# Fitting a nanobody to an actinomycete carrier domain

A serine at the start of a helix, flanked by aspartate and methionine, is the landmark of this site. The target is a carrier domain-containing protein from Actinomycetes, and the binder is a 114-residue nanobody. All structures and binding effects here are computed, not measured.

Target sequence: MSATTPAPVASSAPWDPRFEQVLRGALRLLSPGDVLAPDTCLSAAGMDSMSTIDTLMQLEDIYEVTFPDDRLTGETFATPGALWAVLGELRAAG

Starting nanobody: QVQLVESGGGLVQAGGSLRLSCAASGSDISDADAGWYRQAPGKQRELVAAIESDDDIHYADSVKGRFTLSRDNAKNTVYLQMNSLKPEDTAVYYCNVVGERFYWGQGTQVTVSS

Folding the sequences together gives this model.
């Protein structure tokens, strides 16, 4: 049960700042003052197929993981919460 | 189960040209998003060129005017025409296709000698 109070508590995000910086770089329709919540629809915030792949490559580099083929899906990249959860699974698996 | 096979790489002198092909099998990808990425030794993989389903084509600044992305739906193939090649273009080039899932090819080496 990650943070569920997005509006007033940007600093309490369930993920570290590197993850948020990568996502904000891909979300061209998200204003700097907007809160990035675990349930934010990434496609509605401007993520397209190119920025999804760029995000994937940056996360793999930063966190030293490789997303397996069966996790390269629209569901994984639907929201920050879904993406962070998968990333956490990959980091725990080693 | 889509398979992507890149071809057309090789060794070429600076100023030369190569045409990369990415042939898809196992599914019709004629209206999928597709693109080319490259990775040079010691560097991160980077976008080279991509075509989206709405026909928008995006090129990296470093290749604009020299590289041309195209798609041949009858052959289920995506092409990258690379002209005026530079040593800085040396890398493994990977094809990417986005449908219900993200697919990558195995890569093809491009080496540009000075």
């Amino acid at each position: 049960m990650s943070a569920t109070t997005p509006a007033p508590v940007a600093s309490s995000a369930p993920w570290d700042p590197r993850f948020e910086q990568v996502l904000r770089g891909a979300l061209r329709l998200l204003s700097p003052g907007d809160v990035l919540a675990p349930d934010t629809c990434l496609s509605a915030a401007g993520m397209d197929s190119m920025s999804t792949i760029d995000t994937l490559m940056q996360l793999e580099d930063i966190y030293e993981v490789t997303f397996p083929d069966d996790r390269l899906t629209g569901e994984t990249f639907a929201t920050p919460g879904a993406l962070w959860a998968v990333l956490g699974e990959l980091r725990a698996a080693g | 189960q889509v398979q992507l096979v890149e071809s057309g790489g090789g060794l070429v002198q600076a100023g030369g040209s190569l045409r990369l092909s990415c042939a898809a099998s196992g599914s019709d990808i004629s209206d999928a998003d597709a693109g080319w990425y490259r990775q040079a030794p010691g560097k991160q993989r980077e976008l080279v060129a991509a075509i989206e389903s709405d026909d928008d084509i995006h090129y990296a600044d470093s290749v604009k005017g020299r590289f041309t992305l195209s798609r041949d739906n009858a052959k289920n193939t995506v092409y990258l025409q690379m002209n005026s090649l530079k040593p800085e273009d040396t890398a493994v080039y990977y094809c990417n296709v986005v449908g219900e899932r993200f697919y990558w090819g195995q890569g093809t080496q491009v080496t540009v000698s000075s």

Numbering runs sequentially along each chain, not by an antibody scheme. Every swap is in the nanobody, and each variant is compared with the parent sequence, meaning the best design up to that point.

## Glu52→Asn and Val98→Leu

Would a variant with Glu52→Asn in CDR2 and Val98→Leu in CDR3 outcompete the parent sequence?

Result: No, it is predicted to lose. Neither design docks reliably, so contacts cannot say why. Both swaps are dropped.

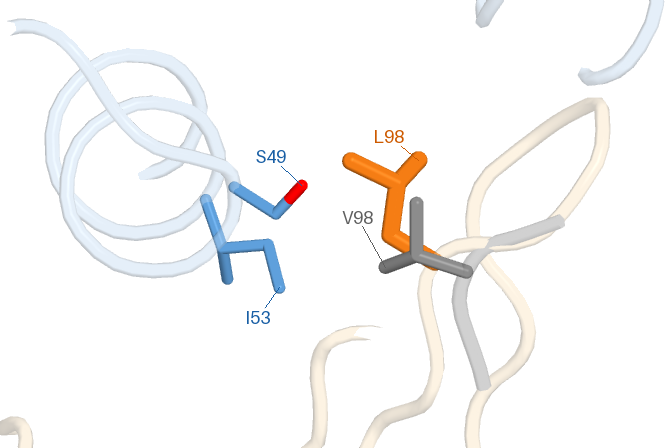
Val98→Leu is shown with the old side chain gray, the new one orange, and target Ser49 and Ile53 blue. Dashes in these pictures mark polar contacts in a single prediction; the description keeps to bonds found in a majority of the models.

## Asn96→Trp and Arg101→Ile

How do Asn96→Trp and Arg101→Ile affect binding?

Result: Negatively, by prediction. CDR3 becomes more hydrophobic, but there is still no trustworthy complex to interpret. The parent sequence stays.

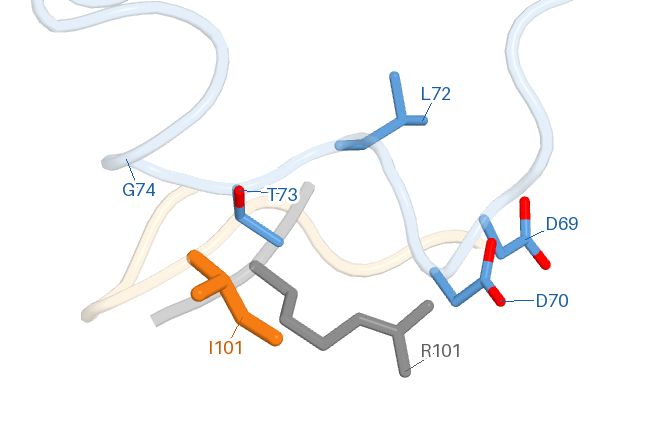
Arg101→Ile is shown with target Asp69, Asp70, Leu72, Thr73 and Gly74.

## Asp33→Glu and Arg101→Lys

Would I regret ordering Asp33→Glu in CDR1 with Arg101→Lys?

Result: Probably; predicted binding gets worse. Both swaps preserve charge, and the uncertain docking leaves the loss unexplained. Neither is kept.

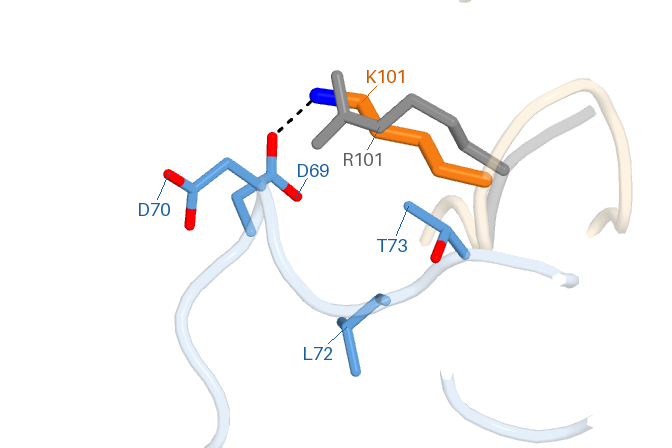
Arg101→Lys is shown with target Asp69, Asp70, Leu72 and Thr73.

## Ala32→Phe and Glu52→Asp

Is binding diminished by Ala32→Phe in CDR1 with Glu52→Asp?

Result: No, it is predicted to be enhanced, and both swaps carry forward. The nanobody now has a defined placement, yet neither the new ring nor the shortened acid touches the target consistently. The benefit may be indirect, and could come from either.

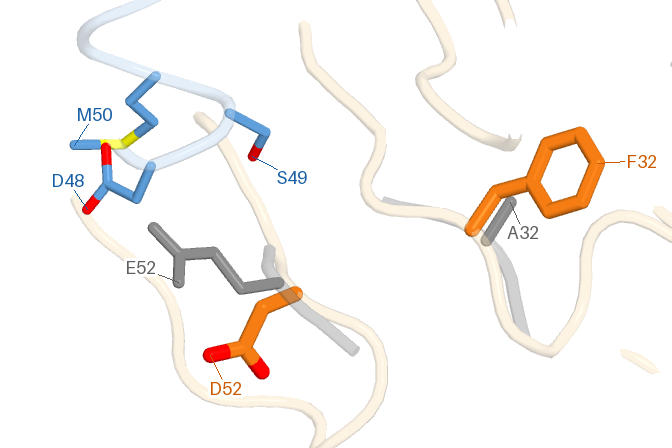
Glu52→Asp and Ala32→Phe are shown with target Asp48, Ser49 and Met50.

## Phe102→Val

Should Phe102→Val in CDR3 go into the affinity-maturation round?

Result: Yes; it greatly boosts computed binding and is kept. Phenylalanine lies against target Thr52, Ile53, Leu72 and Phe77. Valine reaches only Ile53 and Leu72, preserving a backbone-to-backbone hydrogen bond with the latter. Since fewer contacts do better, the ring may be too bulky for this largely hydrophobic patch.

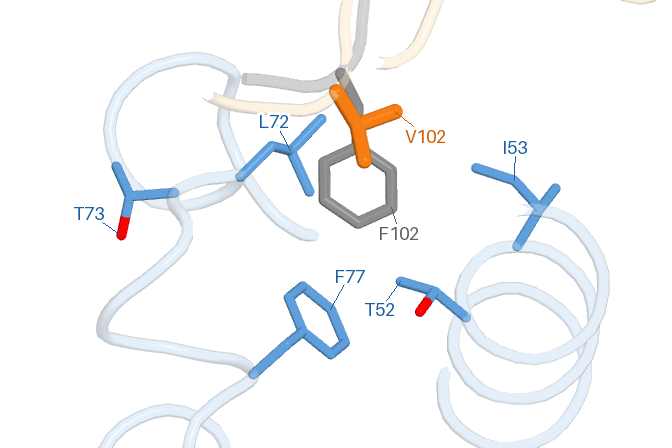
Phe102→Val is shown with target Thr52, Ile53, Leu72, Thr73 and Phe77.

## Val98→Thr

Would the Val98→Thr variant outcompete the parent sequence?

Result: No, it is expected to lose, so valine stays. Valine rests against target Ser49 and Ile53; threonine retains only Ser49, although nanobody Asn96 picks up contact with Ile53. Trading a methyl for a hydroxyl probably suits that nonpolar neighbor poorly.

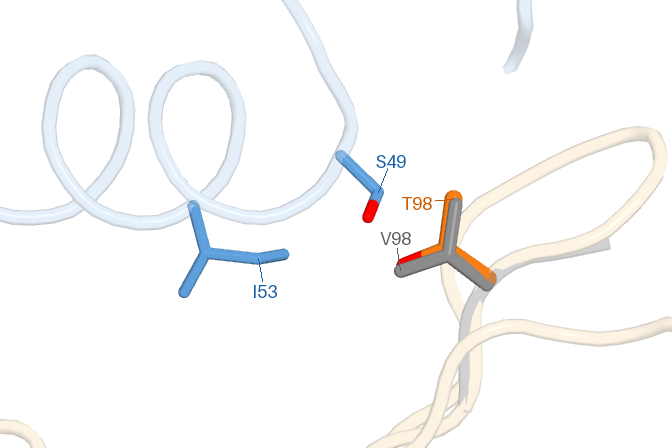
Val98→Thr is shown with target Ser49 and Ile53.

## Glu100→Leu and Val102→Phe

What is the effect of the CDR3 swaps Glu100→Leu and Val102→Phe on binding?

Result: Strongly negative, by prediction; both are discarded. Position 100 only grazes target Thr73 and Gly74 either way. The restored ring adds contacts with target Thr52, Thr73 and Phe77. Crowding may have returned, but this pair cannot apportion the loss.

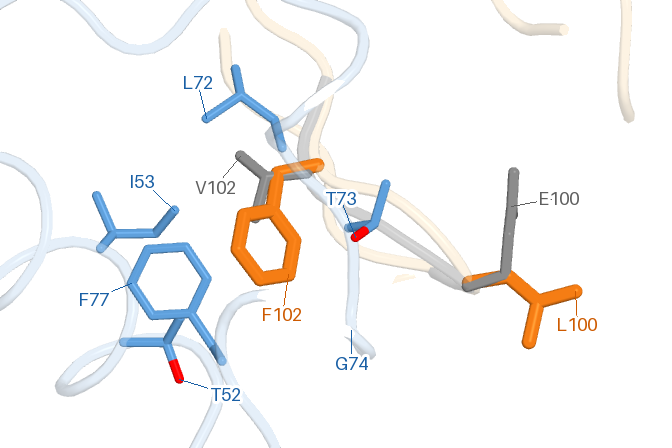
Val102→Phe and Glu100→Leu are shown with target Thr52, Ile53, Leu72, Thr73, Gly74 and Phe77.

## His58→Asn, Asn96→Ser, Val98→Lys and Val102→Ile

Would I regret ordering His58→Asn, Asn96→Ser, Val98→Lys and Val102→Ile together?

Result: Probably; modelled binding worsens, and none is kept. Nanobody positions 58, 96 and 102 retain their partners. Lys98 hydrogen-bonds to target Ser49 and meets Thr52 but gives up Ile53. That echoes threonine at this position, making lysine a suspect without isolating it.

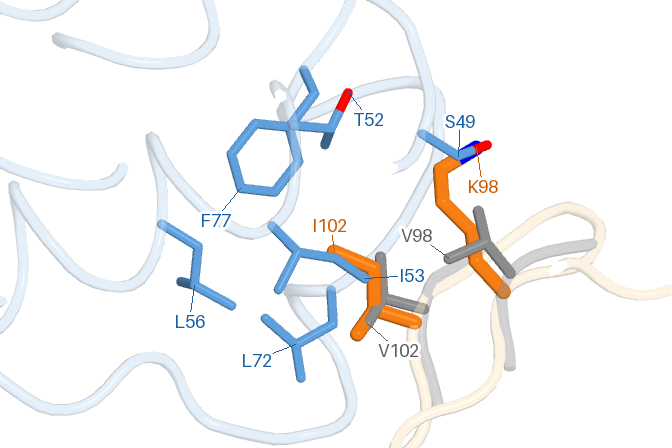
Val102→Ile and Val98→Lys are shown with target Ser49, Thr52, Ile53, Leu56, Leu72 and Phe77.

## Glu100→Asp and Val102→Ile

Is binding diminished by Glu100→Asp with Val102→Ile?

Result: No, predicted binding is enhanced, and both enter the parent sequence. Ile102 keeps valine's contacts and reaches target Phe77, while Asp100 merely brushes target Gly74. Elsewhere, nanobody Arg101 gains a salt bridge to target Asp69, and Asn96 settles against target Ile53. Isoleucine plausibly fills the patch without crowding, though either swap could be responsible.

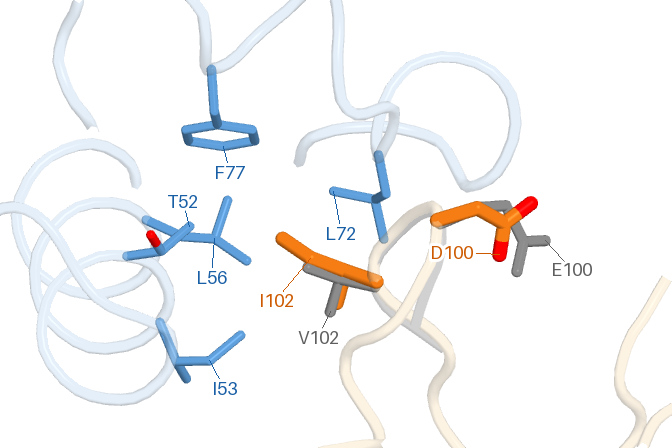
Val102→Ile and Glu100→Asp are shown with target Thr52, Ile53, Leu56, Leu72 and Phe77.

## Ile102→Tyr

Does Ile102→Tyr belong in the affinity-maturation round?

Result: No; it severely undermines predicted binding, so isoleucine stays. Tyrosine reaches target Ser49 and hydrogen-bonds to Thr52 but loses Phe77. Nanobody Asn96 and Val98 also lose their packing against target Ile53, as does Gln44 against target Asp61. The ring seems to displace the wider interface, outweighing its new hydrogen bond.

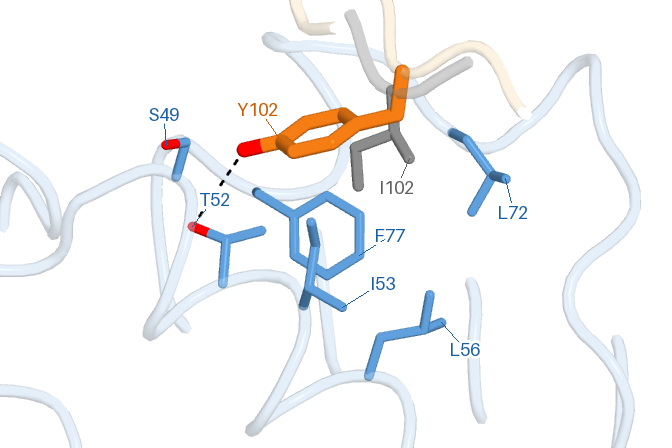
Ile102→Tyr is shown with target Ser49, Thr52, Ile53, Leu56, Leu72 and Phe77.

## Arg101→Leu

Would the Arg101→Leu variant outcompete the parent sequence?

Result: No, it is predicted to lose heavily. Arginine forms a salt bridge with target Asp69, hydrogen-bonds to its backbone and leans on Leu72. Leucine only touches target Thr73. This acidic edge apparently rewards a long, positive hydrogen-bond donor, and arginine stays.

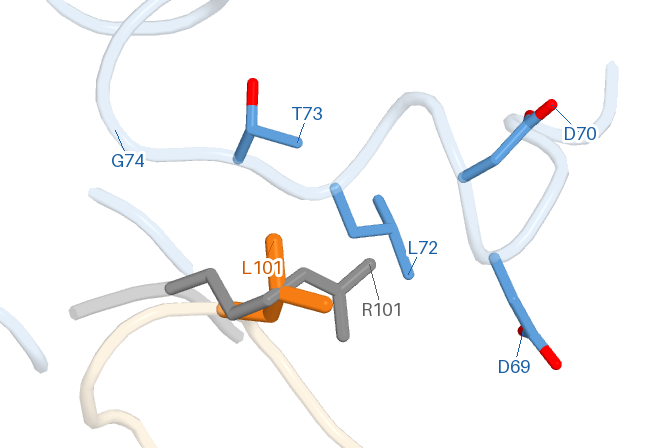
Arg101→Leu is shown with target Asp69, Asp70, Leu72, Thr73 and Gly74.

## Phe32→Tyr, Ala34→Val, Ser53→Thr and Asp100→Glu

What is the combined effect of Phe32→Tyr, Ala34→Val, Ser53→Thr and Asp100→Glu?

Result: Negative for computed binding; the set is dropped. The CDR1 and CDR2 positions make no lasting target contact before or after, and Glu100 gains a backbone hydrogen bond with target Gly74. These contacts do not explain the loss.

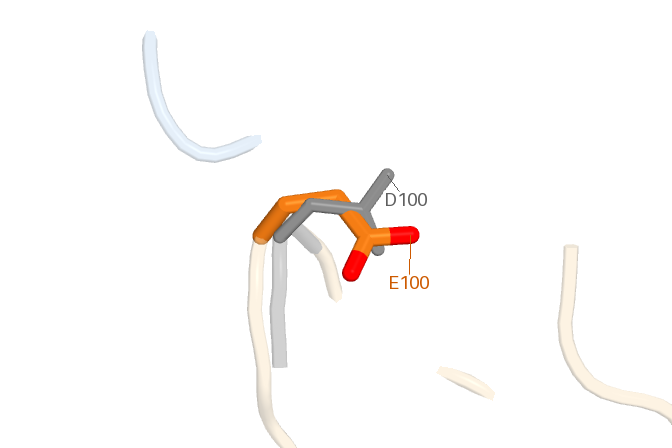
Asp100→Glu is shown with no target residue near enough to draw.

## Asp33→Ser and His58→Trp

Would I regret ordering Asp33→Ser with His58→Trp?

Result: Probably; binding is expected to weaken, and neither is kept. Serine preserves aspartate's hydrogen bond to target Ser49 but not its packing there. In CDR2, tryptophan loses histidine's contact with target Met50. Either loss could matter.

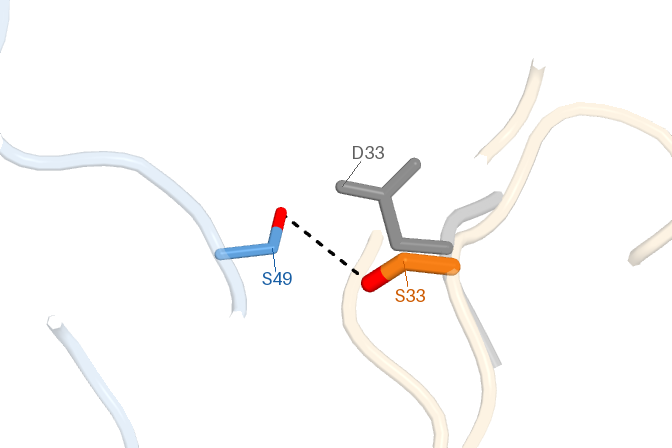
Asp33→Ser is shown with target Ser49.

## His58→Met and Arg101→Thr

Is binding diminished by His58→Met with Arg101→Thr?

Result: Yes, sharply in the prediction, so the parent sequence stands. Methionine maintains contact with target Met50. Threonine trades arginine's hold on target Asp69 and Leu72 for contact with Thr73, just as leucine does, making it the likelier cause.

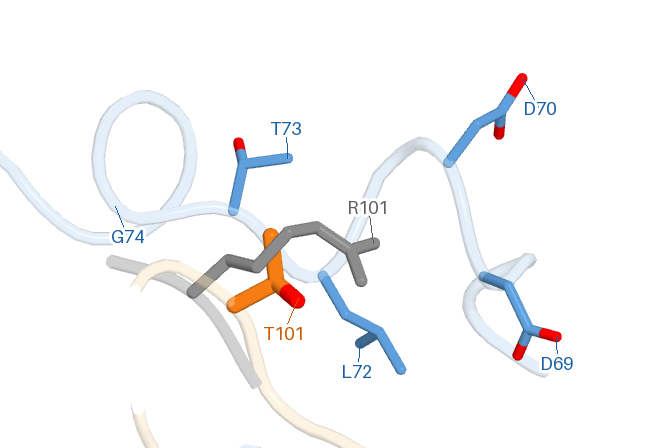
Arg101→Thr is shown with target Asp69, Asp70, Leu72, Thr73 and Gly74.

## Asn96→Ile, Asp100→Gln, Arg101→Gln and Ile102→Leu

Should Asn96→Ile, Asp100→Gln, Arg101→Gln and Ile102→Leu go into affinity maturation together?

Result: No; predicted binding falls steeply, and all are discarded. In the parent sequence these residues engage target Ile53, Asp69, Leu72 and Phe77, whereas the variant cannot be placed reliably. Losing arginine plausibly contributes, but no swap is isolated.

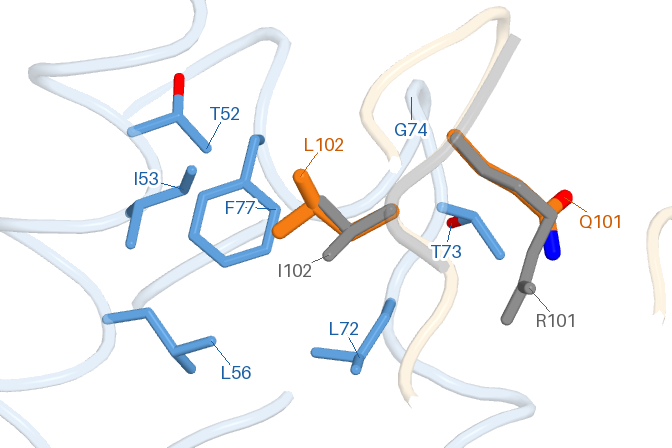
Ile102→Leu and Arg101→Gln are shown with target Thr52, Ile53, Leu56, Leu72, Thr73, Gly74 and Phe77.

## Asp28→Ala, Asp33→Gly, Asp55→Gly and Asp100→Glu

Would a variant with Asp28→Ala, Asp33→Gly, Asp55→Gly and Asp100→Glu outcompete the parent sequence?

Result: Yes, it is predicted to, and all four carry forward. Glu100 gains a backbone hydrogen bond with target Gly74, and Ile102 now touches target Thr52. Gly33 gives up the hydrogen bond to target Ser49, while nanobody positions 28 and 55 still lack steady contacts. Shedding negative charge may ease repulsion from this acidic target, but the credit cannot be divided.

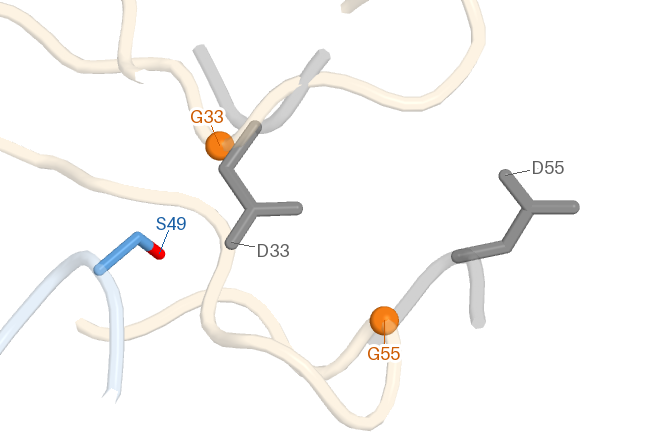
Asp33→Gly and Asp55→Gly are shown with target Ser49.

## Glu100→Leu

What is the effect of Glu100→Leu alone on binding?

Result: Strongly negative, as computed, so glutamate stays. The backbone hydrogen bond with target Gly74 survives, so contacts do not explain the drop; perhaps this position prefers a charged side chain facing water. The earlier loss alongside Val102→Phe therefore cannot be assigned to the ring alone.

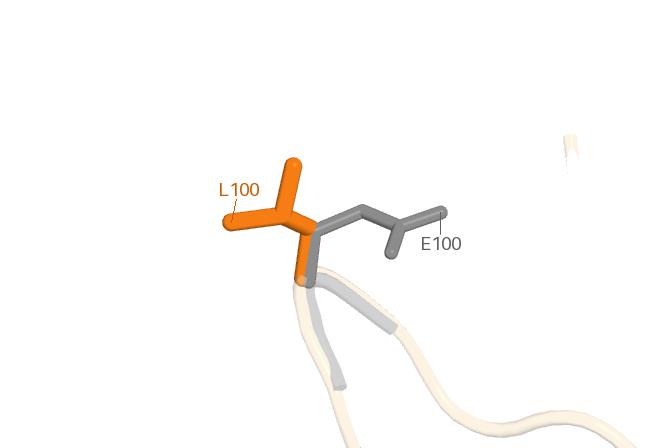
Glu100→Leu is shown with no target residue near enough to draw.

## Ala50→Leu

Would I regret ordering Ala50→Leu in CDR2?

Result: Probably; predicted binding gets worse, and alanine stays. Both side chains touch target Met50, so the contacts give no clear reason. Leucine may leave that methionine too little room.

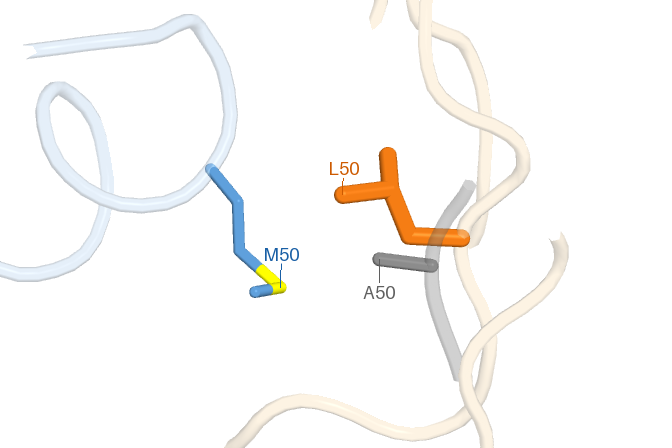
Ala50→Leu is shown with target Met50.

## What this target wants from a binder

The best design carries Asp28→Ala, Ala32→Phe, Asp33→Gly, Glu52→Asp, Asp55→Gly and Phe102→Ile, with position 100 back at its original glutamate. It has a confidently modelled interface and is predicted to bind far better than the start.

Final nanobody: QVQLVESGGGLVQAGGSLRLSCAASGSAISDFGAGWYRQAPGKQRELVAAIDSDGDIHYADSVKGRFTLSRDNAKNTVYLQMNSLKPEDTAVYYCNVVGERIYWGQGTQVTVSS

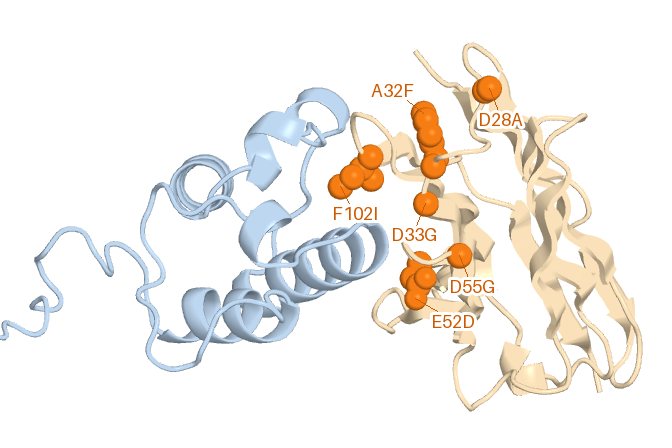
The final complex is shown with the target pale blue, the nanobody pale orange, and side chains that differ from the start as orange spheres.

The predictions favor a CDR3 whose backbone hydrogen-bonds to target Leu72 and Gly74. Position 102 does best with a compact, branched hydrophobic residue, valine or isoleucine, with isoleucine spanning target Thr52, Ile53, Leu72 and Phe77. Position 101 favors arginine opposite target Asp69, position 100 an acidic residue, and position 98 valine against target Ser49 and Ile53.

Around that core, nanobody Ala50, Asp52 and His58 surround target Met50, Ser53 hydrogen-bonds to target Asp48, and Asn96 touches target Ile53. Framework Tyr37, Arg45 and Trp104 together cover target Ile53 and Met57, and Gln44 hydrogen-bonds to target Asp61, though no variant tests these framework positions.

The predictions disfavor aromatic rings at nanobody position 102, loss of arginine at 101, a polar residue at 98, and leucine at 100 or 50. More tentatively, they favor fewer aspartates at the fringes of CDR1 and CDR2.